# Designing a minibinder against a Pseudomonas aeruginosa Lar family protein

The target is the Lar family restriction alleviation protein from Pseudomonas aeruginosa.

Target sequence: MAEELKPCPFCGCSMRLVSNHDWHRIVGDHSAECVFLDSETMMVPDIEDQREIAIADWNARAVPAGHVVAPRELLERLYSSDTATALMAAAELRAILYP

Starting binder: SLPVLDFLLAIFKNRLKKGGHIMMSFKAKGKRIKLEVEIKGPTEETVEEAAEIIKETVEKLISEGVDDEEVVIKKGNYEITIRVKRLN

Predicted starting complex, target first:
């Protein structure tokens, strides 16, 4: 079946492939803070196996096995001197680790 | 020094070995940028050299604030064309 594109590594938005007979485009509705533009992220010409290579290129930045993505501020709160703050952060991290 | 370029170079490495054409659009230093890179010729044993050339060239063009600039870099058996265009 069609290969699914991984989310943007910078903003987390869903990504999709839009193709015509000239180009394959990887696009996403990136947040305003993202480094990528919201209408066009990456484009390759429709020749040879460029479509499959583009998908593989984009997905190569996926989160490796055995790793998770967690907000930096969550990790910073784990080291809070306020015990309640640290305990809440730990609970939030546990939810990320064991959904 | 631009995290988006590190991401782009990771994407480009397999393509750099075989040659090819890629375009990407991103924001850098408060500007909206369209980057086009085309590589003609084999770079399999020189892929790290080509990636460094692309990174250095793109960083320089962005820092200079170019509106629309194309650079052609010729090396023995391969040629890199880099175009940086500032979008409004």
């Amino acid at each position: 079946m069609a290969e699914e594109l991984k989310p943007c590594p910078f903003c987390g938005c869903s990504m999709r492939l839009v193709s015509n007979h000239d180009w394959h485009r990887i696009v996403g509705d990136h947040s305003a803070e993202c480094v990528f533009l919201d209408s066009e992220t990456m484009m390759v010409p429709d020749i040879e196996d460029q479509r499959e290579i583009a998908i593989a290129d984009w997905n190569a930045r996926a989160v490796p096995a055995g790793h998770v993505v967690a907000p930096r501020e969550l990790l910073e709160r784990l080291y809070s001197s306020d015990t309640a703050t640290a305990l809440m952060a730990a609970a939030e991290l546990r939810a990320i680790l064991y959904p | 020094s631009l995290p988006v370029l590190d991401f782009l170079l990771a994407i480009f490495k397999n393509r750099l070995k075989k040659g090819g054409h890629i375009m990407m659009s991103f924001k850098a230093k408060g500007k909206r940028i369209k980057l086009e890179v085309e590589i003609k010729g084999p770079t399999e044993e020189t892929v790290e050299e080509a990636a460094e050339i692309i990174k250095e060239t793109v960083e320089k063009l962005i820092s200079e604030g170019v509106d629309d600039e194309e650079v052609v870099i010729k090396k023995g058996n391969y040629e890199i064309t880099i175009r940086v265009k500032r979008l409004n």

Every structure and effect on binding here is a computed prediction, plausible but never measured.

## Round 1: K40E

With K40E, the modelled interface deteriorates, and the starting binder remains the working design. Binder Lys40, on the second strand, has no consistent contact with the target, yet with Glu there the binder can no longer be placed reliably. The charge reversal might affect the binder's fold or longer-range electrostatics, but contacts don't explain the result.

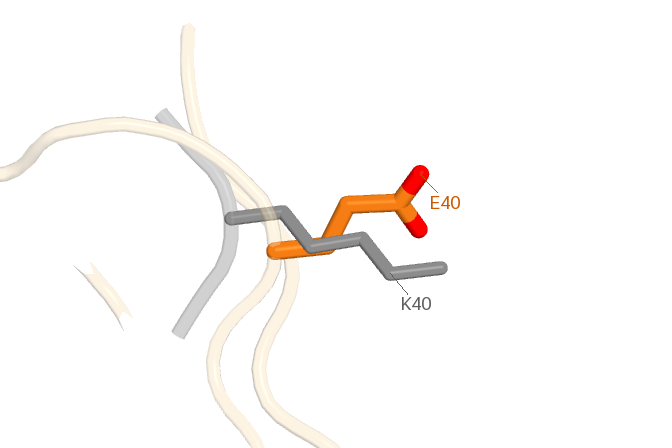
K40E, with no target residue near enough to draw; close-ups show the old side chain in gray, the new one in orange and target residues in blue. Only one of the repeated predictions is pictured each time, with dashes for its possible hydrogen bonds; the text goes by what most predictions agree on, which may be fewer bonds.

## Round 2: M24I

M24I is predicted to boost binding and enters the working design. Position 24 is on the binder's first strand, where both Met and Ile rest against target Met42. Since the partner is unchanged, the gain may come from shape: Ile is β-branched, suits a strand and offers a less flexible hydrophobic surface.

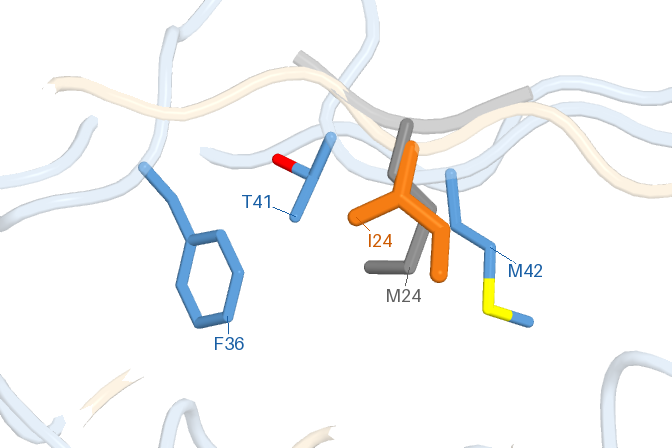
M24I beside target Phe36, Thr41 and Met42.

## Round 3: F7Y+R15K+F26M

The modelled interaction gets much weaker with F7Y+R15K+F26M, so none of these swaps is kept. In the working design, Phe7 on the first helix nestles among target Pro9, Phe10, Phe36, Trp58 and Arg61. Binder Arg15 hydrogen-bonds to target Gln50 and forms a salt bridge with Asp57, while binder Phe26 meets target Phe36.

The variant has no dependable docked position. Tyr brings a hydroxyl into largely nonpolar surroundings, Lys has less reach than Arg, and Met lacks a ring. Any of these could be responsible.

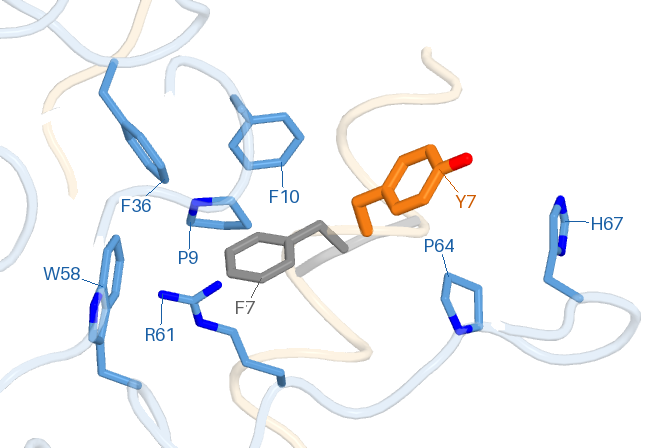
F7Y among target Pro9, Phe10, Phe36, Trp58 and Arg61.

## Round 4: R15L+M23F+I24M

R15L+M23F+I24M is predicted to diminish binding, and the working design stands. Binder Leu15 lies against target Gln50, Ile53 and Ala54, but cannot make arginine's hydrogen bond or salt bridge. Binder Phe23 keeps the backbone bond to target Met43 while losing target Trp23, and the restored Met24 only grazes target Thr41 and Met42.

Binder Leu8 and Phe12 pick up contacts, whereas Phe7, Ile22 and Phe26 lose some. The missing salt bridge is a plausible cost, as is undoing round 2.

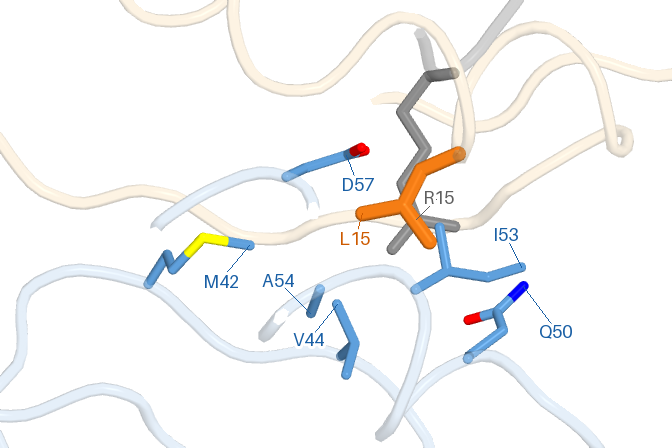
R15L near target Gln50, Ile53, Ala54 and Asp57.

## Round 5: K18N+H21F

The modelled interface improves with K18N+H21F, and both swaps carry forward. On the binder's first helix, Asn18 touches target Ile53 just as Lys did. On the first strand, His21 contacts only target Pro45, while Phe21 also reaches target Trp23, which binder Met23 gives up. A nonpolar ring should suit a tryptophan and a proline, though the two swaps can't be credited separately.

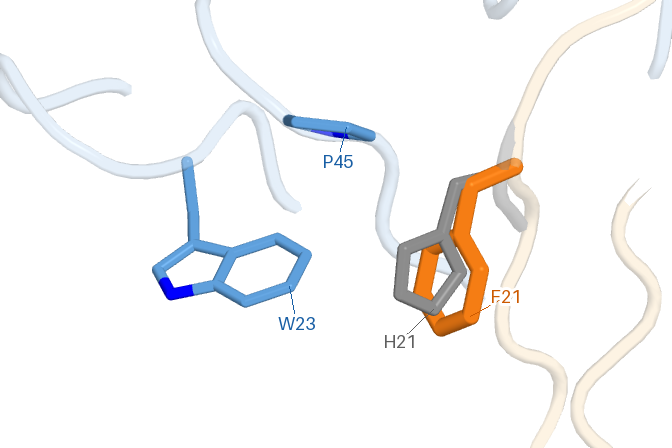
H21F next to target Trp23 and Pro45.

## Round 6: I11F

Under I11F, the modelled interaction becomes far weaker, and Ile stays. Binder Ile11 sits on the first helix against target Asp57, and in the starting complex it touches target Met42 too. With Phe, the prediction settles on no clear arrangement. Both side chains are hydrophobic, so the likely problem is fitting a broad, rigid ring into this space.

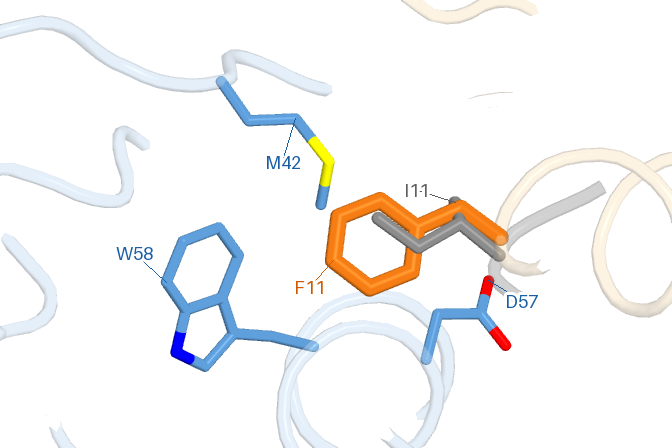
I11F with target Met42, Asp57 and Trp58.

## Round 7: A10N+G19V+F26Y

A10N+G19V+F26Y makes the modelled interface deteriorate sharply and is dropped. Beforehand, binder Ala10 contacts target Ala60 and Arg61, loop residue Gly19 brushes target Gln50, and binder Phe26 leans on target Phe36. Afterwards the binder's placement is too uncertain to read contacts from. Asn and Tyr add polar groups at packing positions, and Val may restrict a loop that needs glycine's flexibility, but the culprit is unresolved.

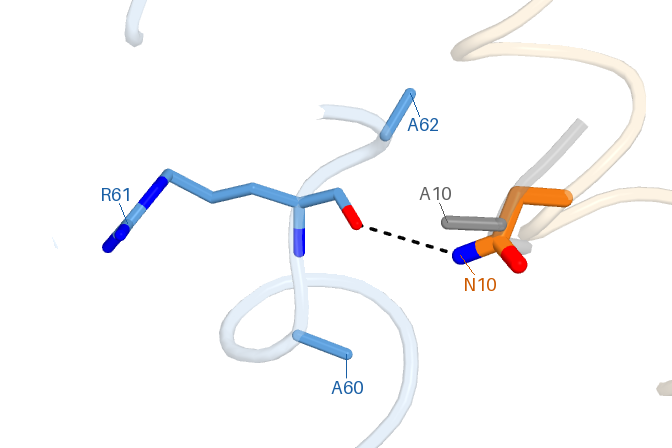
A10N by target Ala60, Arg61 and Ala62.

## Round 8: G20I+F21H+I24M

The modelled interaction gets weaker with G20I+F21H+I24M, leaving the working design as it is. Binder loop position 20 has no lasting target contact as Gly or Ile. Binder His21 retains target Trp23 and Pro45, and binder Met24 touches target Phe36 as well as Met42. Elsewhere, some contacts appear, while binder Ala10 loses target Ala60 and binder Ile22 loses target Asp57.

These shifts offer no clear explanation, although two of the swaps reverse changes from earlier gains. Reaching Trp23 is evidently not unique to Phe21.

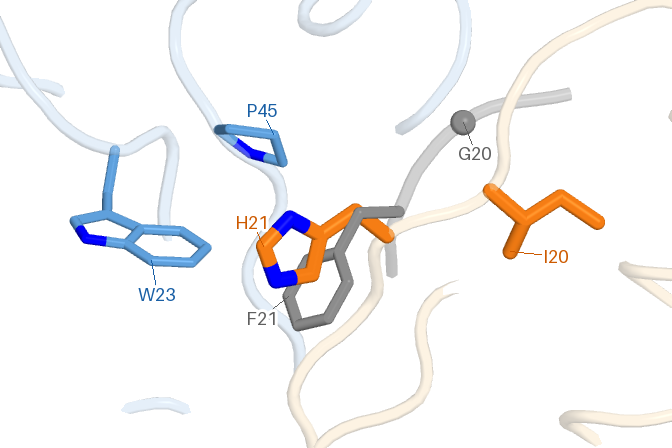
F21H and G20I, with target Trp23 and Pro45.

## Round 9: P3W+R15S

P3W+R15S is predicted to diminish binding greatly, and neither swap is adopted. Binder Trp3 makes fuller contact with target Phe10 than Pro does. Binder Ser15 hydrogen-bonds to target Asp57, but the salt bridge and the bond to target Gln50 are gone.

Along the same helix, Phe12 gains target Met42, while Val4, Phe7 and Ala10 lose target Phe36, Arg61 and Ala60, respectively. The helix may sit differently because of the bulky Trp, the missing Arg or both.

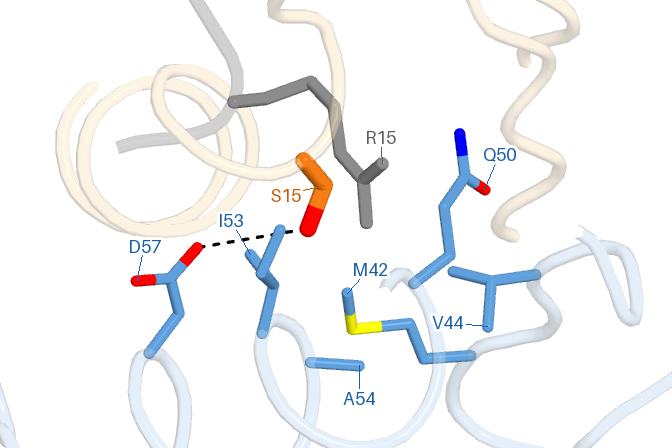
R15S facing target Gln50, Ile53 and Asp57.

## Round 10: I11H

With I11H, the modelled interface deteriorates badly, so the working design keeps Ile11. Histidine could in principle hydrogen-bond to target Asp57, which Ile contacts, but no credible complex emerges. Together with round 6, this suggests that the site has trouble accommodating a flat ring, whether polar or nonpolar.

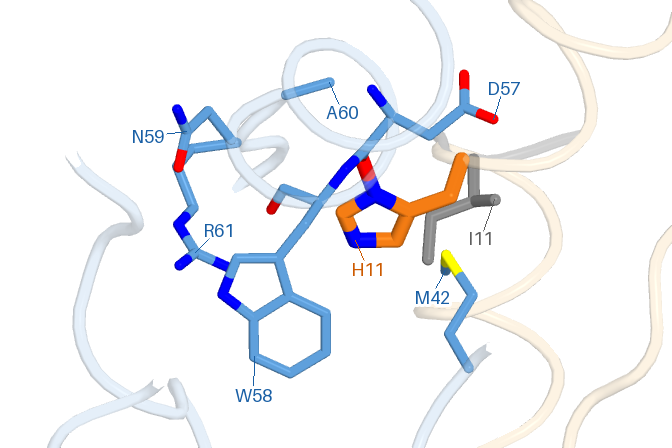
I11H near target Met42, Asp57 and Trp58.

## Round 11: I11P+I22V

I11P+I22V leaves the modelled interaction much weaker and is set aside. Binder Ile11 and Ile22 both contact target Asp57, with Ile22 also covering target Met42 and Val44. The variant cannot be docked with any certainty. Proline lacks the backbone NH a helix needs, making it the stronger suspect, though the shorter Val may also leave a gap.

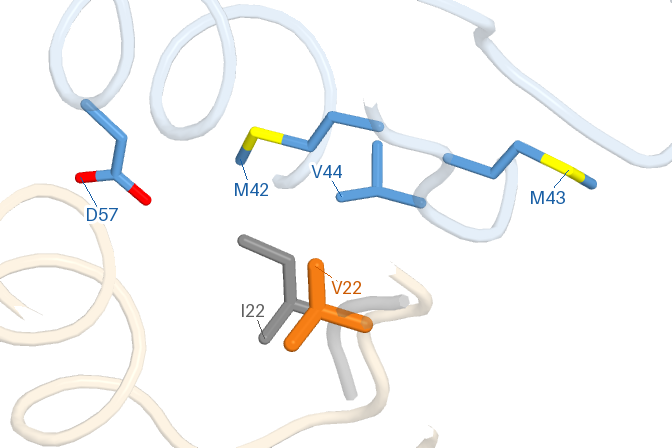
I22V against target Met42, Val44 and Asp57.

## Round 12: A10T+K27R+L87E

Predicted binding is about the same with A10T+K27R+L87E, and the swaps are not retained. Binder Thr10 keeps alanine's contacts with target Ala60 and Arg61. Binder Arg27, like Lys, hydrogen-bonds to the backbone of target Ala32 and Cys34, pairs backbone to backbone with Val35 and touches Leu37, although it no longer packs against Val35. Near the binder's C-terminus, Glu87 gives up only a glancing contact with target Leu37. The preserved hydrogen bonds may be why so little changes.

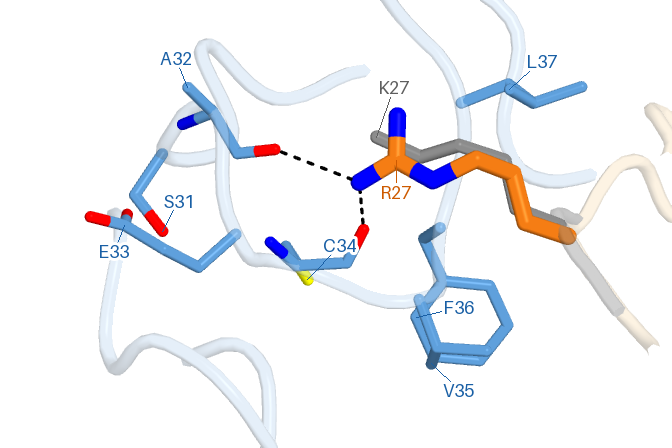
K27R alongside target Ala32, Cys34, Val35 and Leu37.

## Round 13: A10I+S25H+R32L

A10I+S25H+R32L makes the modelled interaction stronger, and all three swaps join the working design. Binder Ile10 presents a larger nonpolar surface to target Ala60 and Arg61. Binder His25 keeps serine's contact with target Leu37 and its hydrogen bonds to the backbone of Glu40 and Thr41, and now also lies against Glu40. On the binder's second strand, Leu32 replaces a charged neighbour of target Leu37 with a hydrophobic one.

Closer packing may outweigh the losses: binder Ile22 lets go of target Asp57, and binder Lys27 of target Ala32 and Leu37. This round alone can't divide the credit.

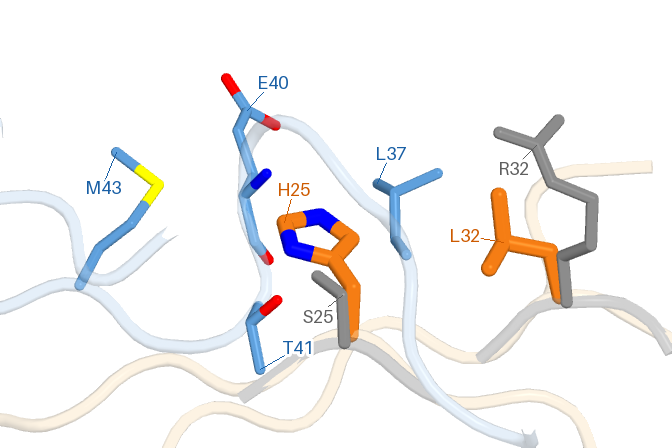
S25H and R32L around target Leu37, Glu40 and Thr41.

## Round 14: E38V

The modelled interface is essentially unchanged by E38V, so Glu stays. Position 38 on the binder's second strand does not consistently engage the target with either side chain, which probably explains why trading a charge for a hydrophobic group matters so little.

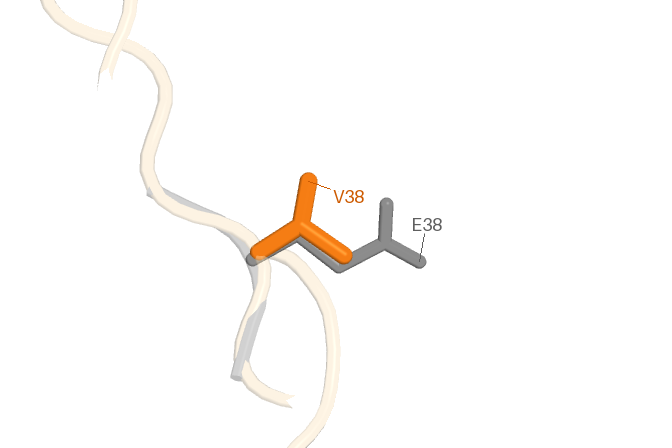
E38V, with no target residue close enough to show.

## Round 15: E48D+G65D

E48D+G65D has no appreciable effect on predicted binding, and the working design is unaltered. Position 48 is on the binder's second helix and position 65 is in a loop. Neither holds a target contact before or after, consistent with a neutral result.

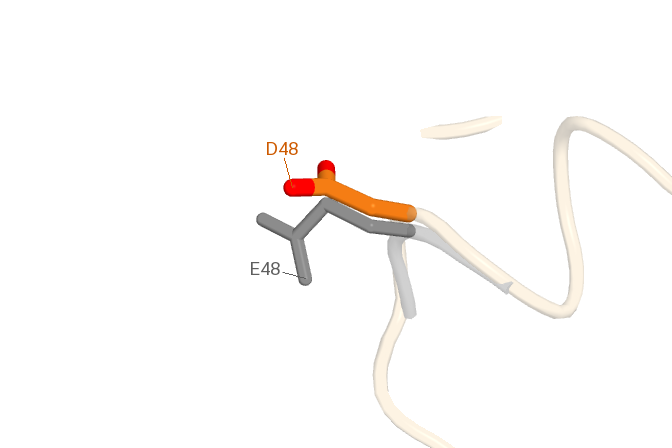
E48D, with no target residue within drawing range.

## Round 16: H25S

Reverting with H25S is predicted to diminish binding, so His25 remains. This isolates one swap from round 13 and shows that histidine contributes in this background.

Binder Ser25 has the same partners, target Leu37, Glu40 and Thr41, so the difference may lie in how fully the side chain fills the site. Nearby, binder Leu32 loses target Leu37 as binder Lys27 regains it, along with target Ala32. Farther off, binder Asn14 loses its packing against target Asp57, and binder Ile10 gains target Ala62.

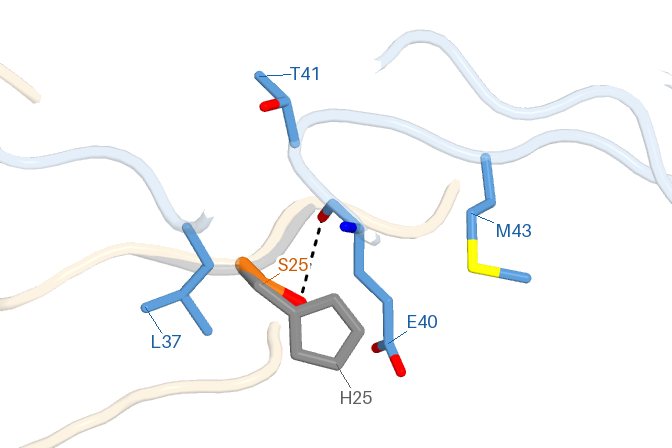
H25S beside target Leu37, Glu40 and Thr41.

## Round 17: I22Q

The modelled interface deteriorates with I22Q, which is not carried forward. Binder Gln22 makes a new hydrogen bond to target Asp57 but abandons isoleucine's contacts with target Met42 and Val44. Covering this hydrophobic patch appears to be worth more than the added polar bond.

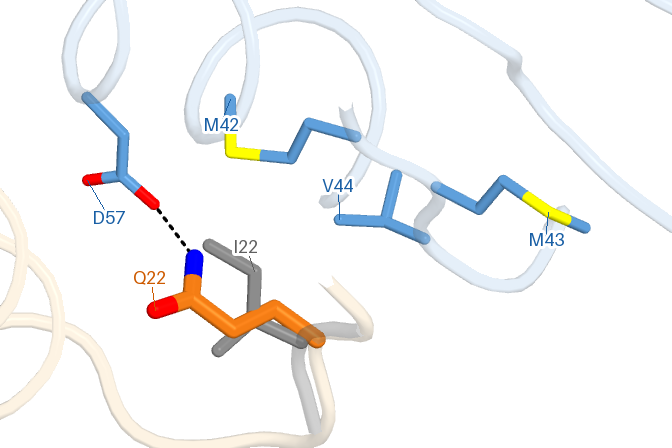
I22Q with target Met42, Val44 and Asp57.

## Round 18: F21Q+H25A+F26M

With F21Q+H25A+F26M, the modelled interaction gets far weaker, and the swaps are discarded. Binder Gln21 keeps target Pro45 but loses Trp23. Binder Ala25 still touches target Leu37 and Glu40 and makes backbone bonds to Leu37 and Thr41, but lacks the bond to the Glu40 backbone. Binder Met26 contacts target Val35 in place of Phe36.

Binder Ile24 and Lys27 gain contacts, while Ile11 and Asn14 lose some. Removing three rings from one strand probably thins the packing, though their shares are unknown.

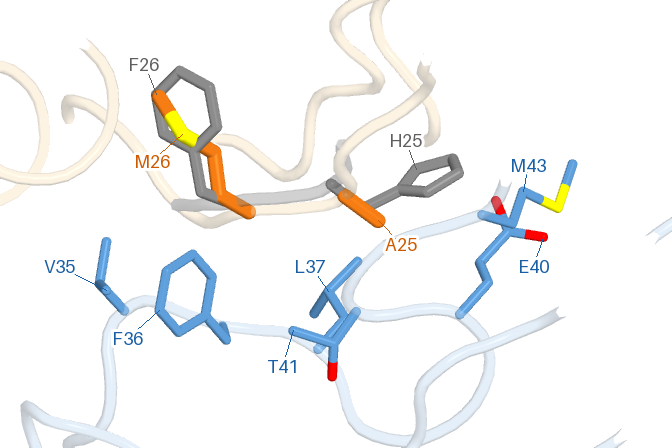
H25A and F26M near target Val35, Phe36, Leu37, Glu40 and Thr41.

## What this target wants from a binder

The best design overall is the one from round 13, carrying A10I+K18N+H21F+M24I+S25H+R32L. Its modelled interface is confidently placed and far better than the starting one.

Final binder: SLPVLDFLLIIFKNRLKNGGFIMIHFKAKGKLIKLEVEIKGPTEETVEEAAEIIKETVEKLISEGVDDEEVVIKKGNYEITIRVKRLN

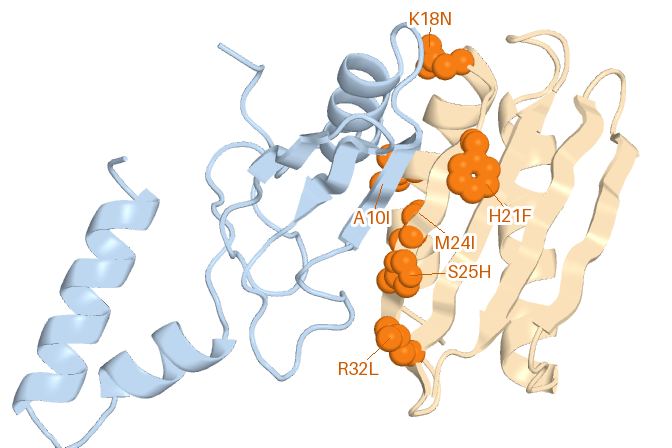
The final complex, with the target in pale blue, the binder in pale orange and side chains that differ from the start as orange spheres.

The predictions favor a binder strand that pairs with the target's backbone, through binder Met23, His25 and Lys27 to target Met43, Thr41 and Val35. Along it, they favor Ile22 and Ile24 over target Met42, with Ile22 also covering Val44, and His over Ser at 25 beside target Leu37 and Glu40. Single swaps support each of those three choices. Support for binder Phe21 at target Trp23 and Pro45, Phe26 at target Phe36 and Leu32 at target Leu37 comes only from combined swaps.

On the binder's first helix, the clearest preference is for a branched aliphatic Ile11 against target Met42 and Asp57. The predictions also favor keeping Phe7 in the target's aromatic cluster and Arg15 between target Gln50 and Asp57, although neither is changed alone. Binder position 10 accepts Ala, Thr or Ile, and the tested swaps at 38, 48 and 65 make little difference.

They disfavor an aromatic ring at binder position 11, polar Gln at 22 and Glu at 40, even though that last position lies off the interface. Proline at 11 and replacements for Arg15 or Phe26 appear only in combinations that fare worse, so they are best avoided too.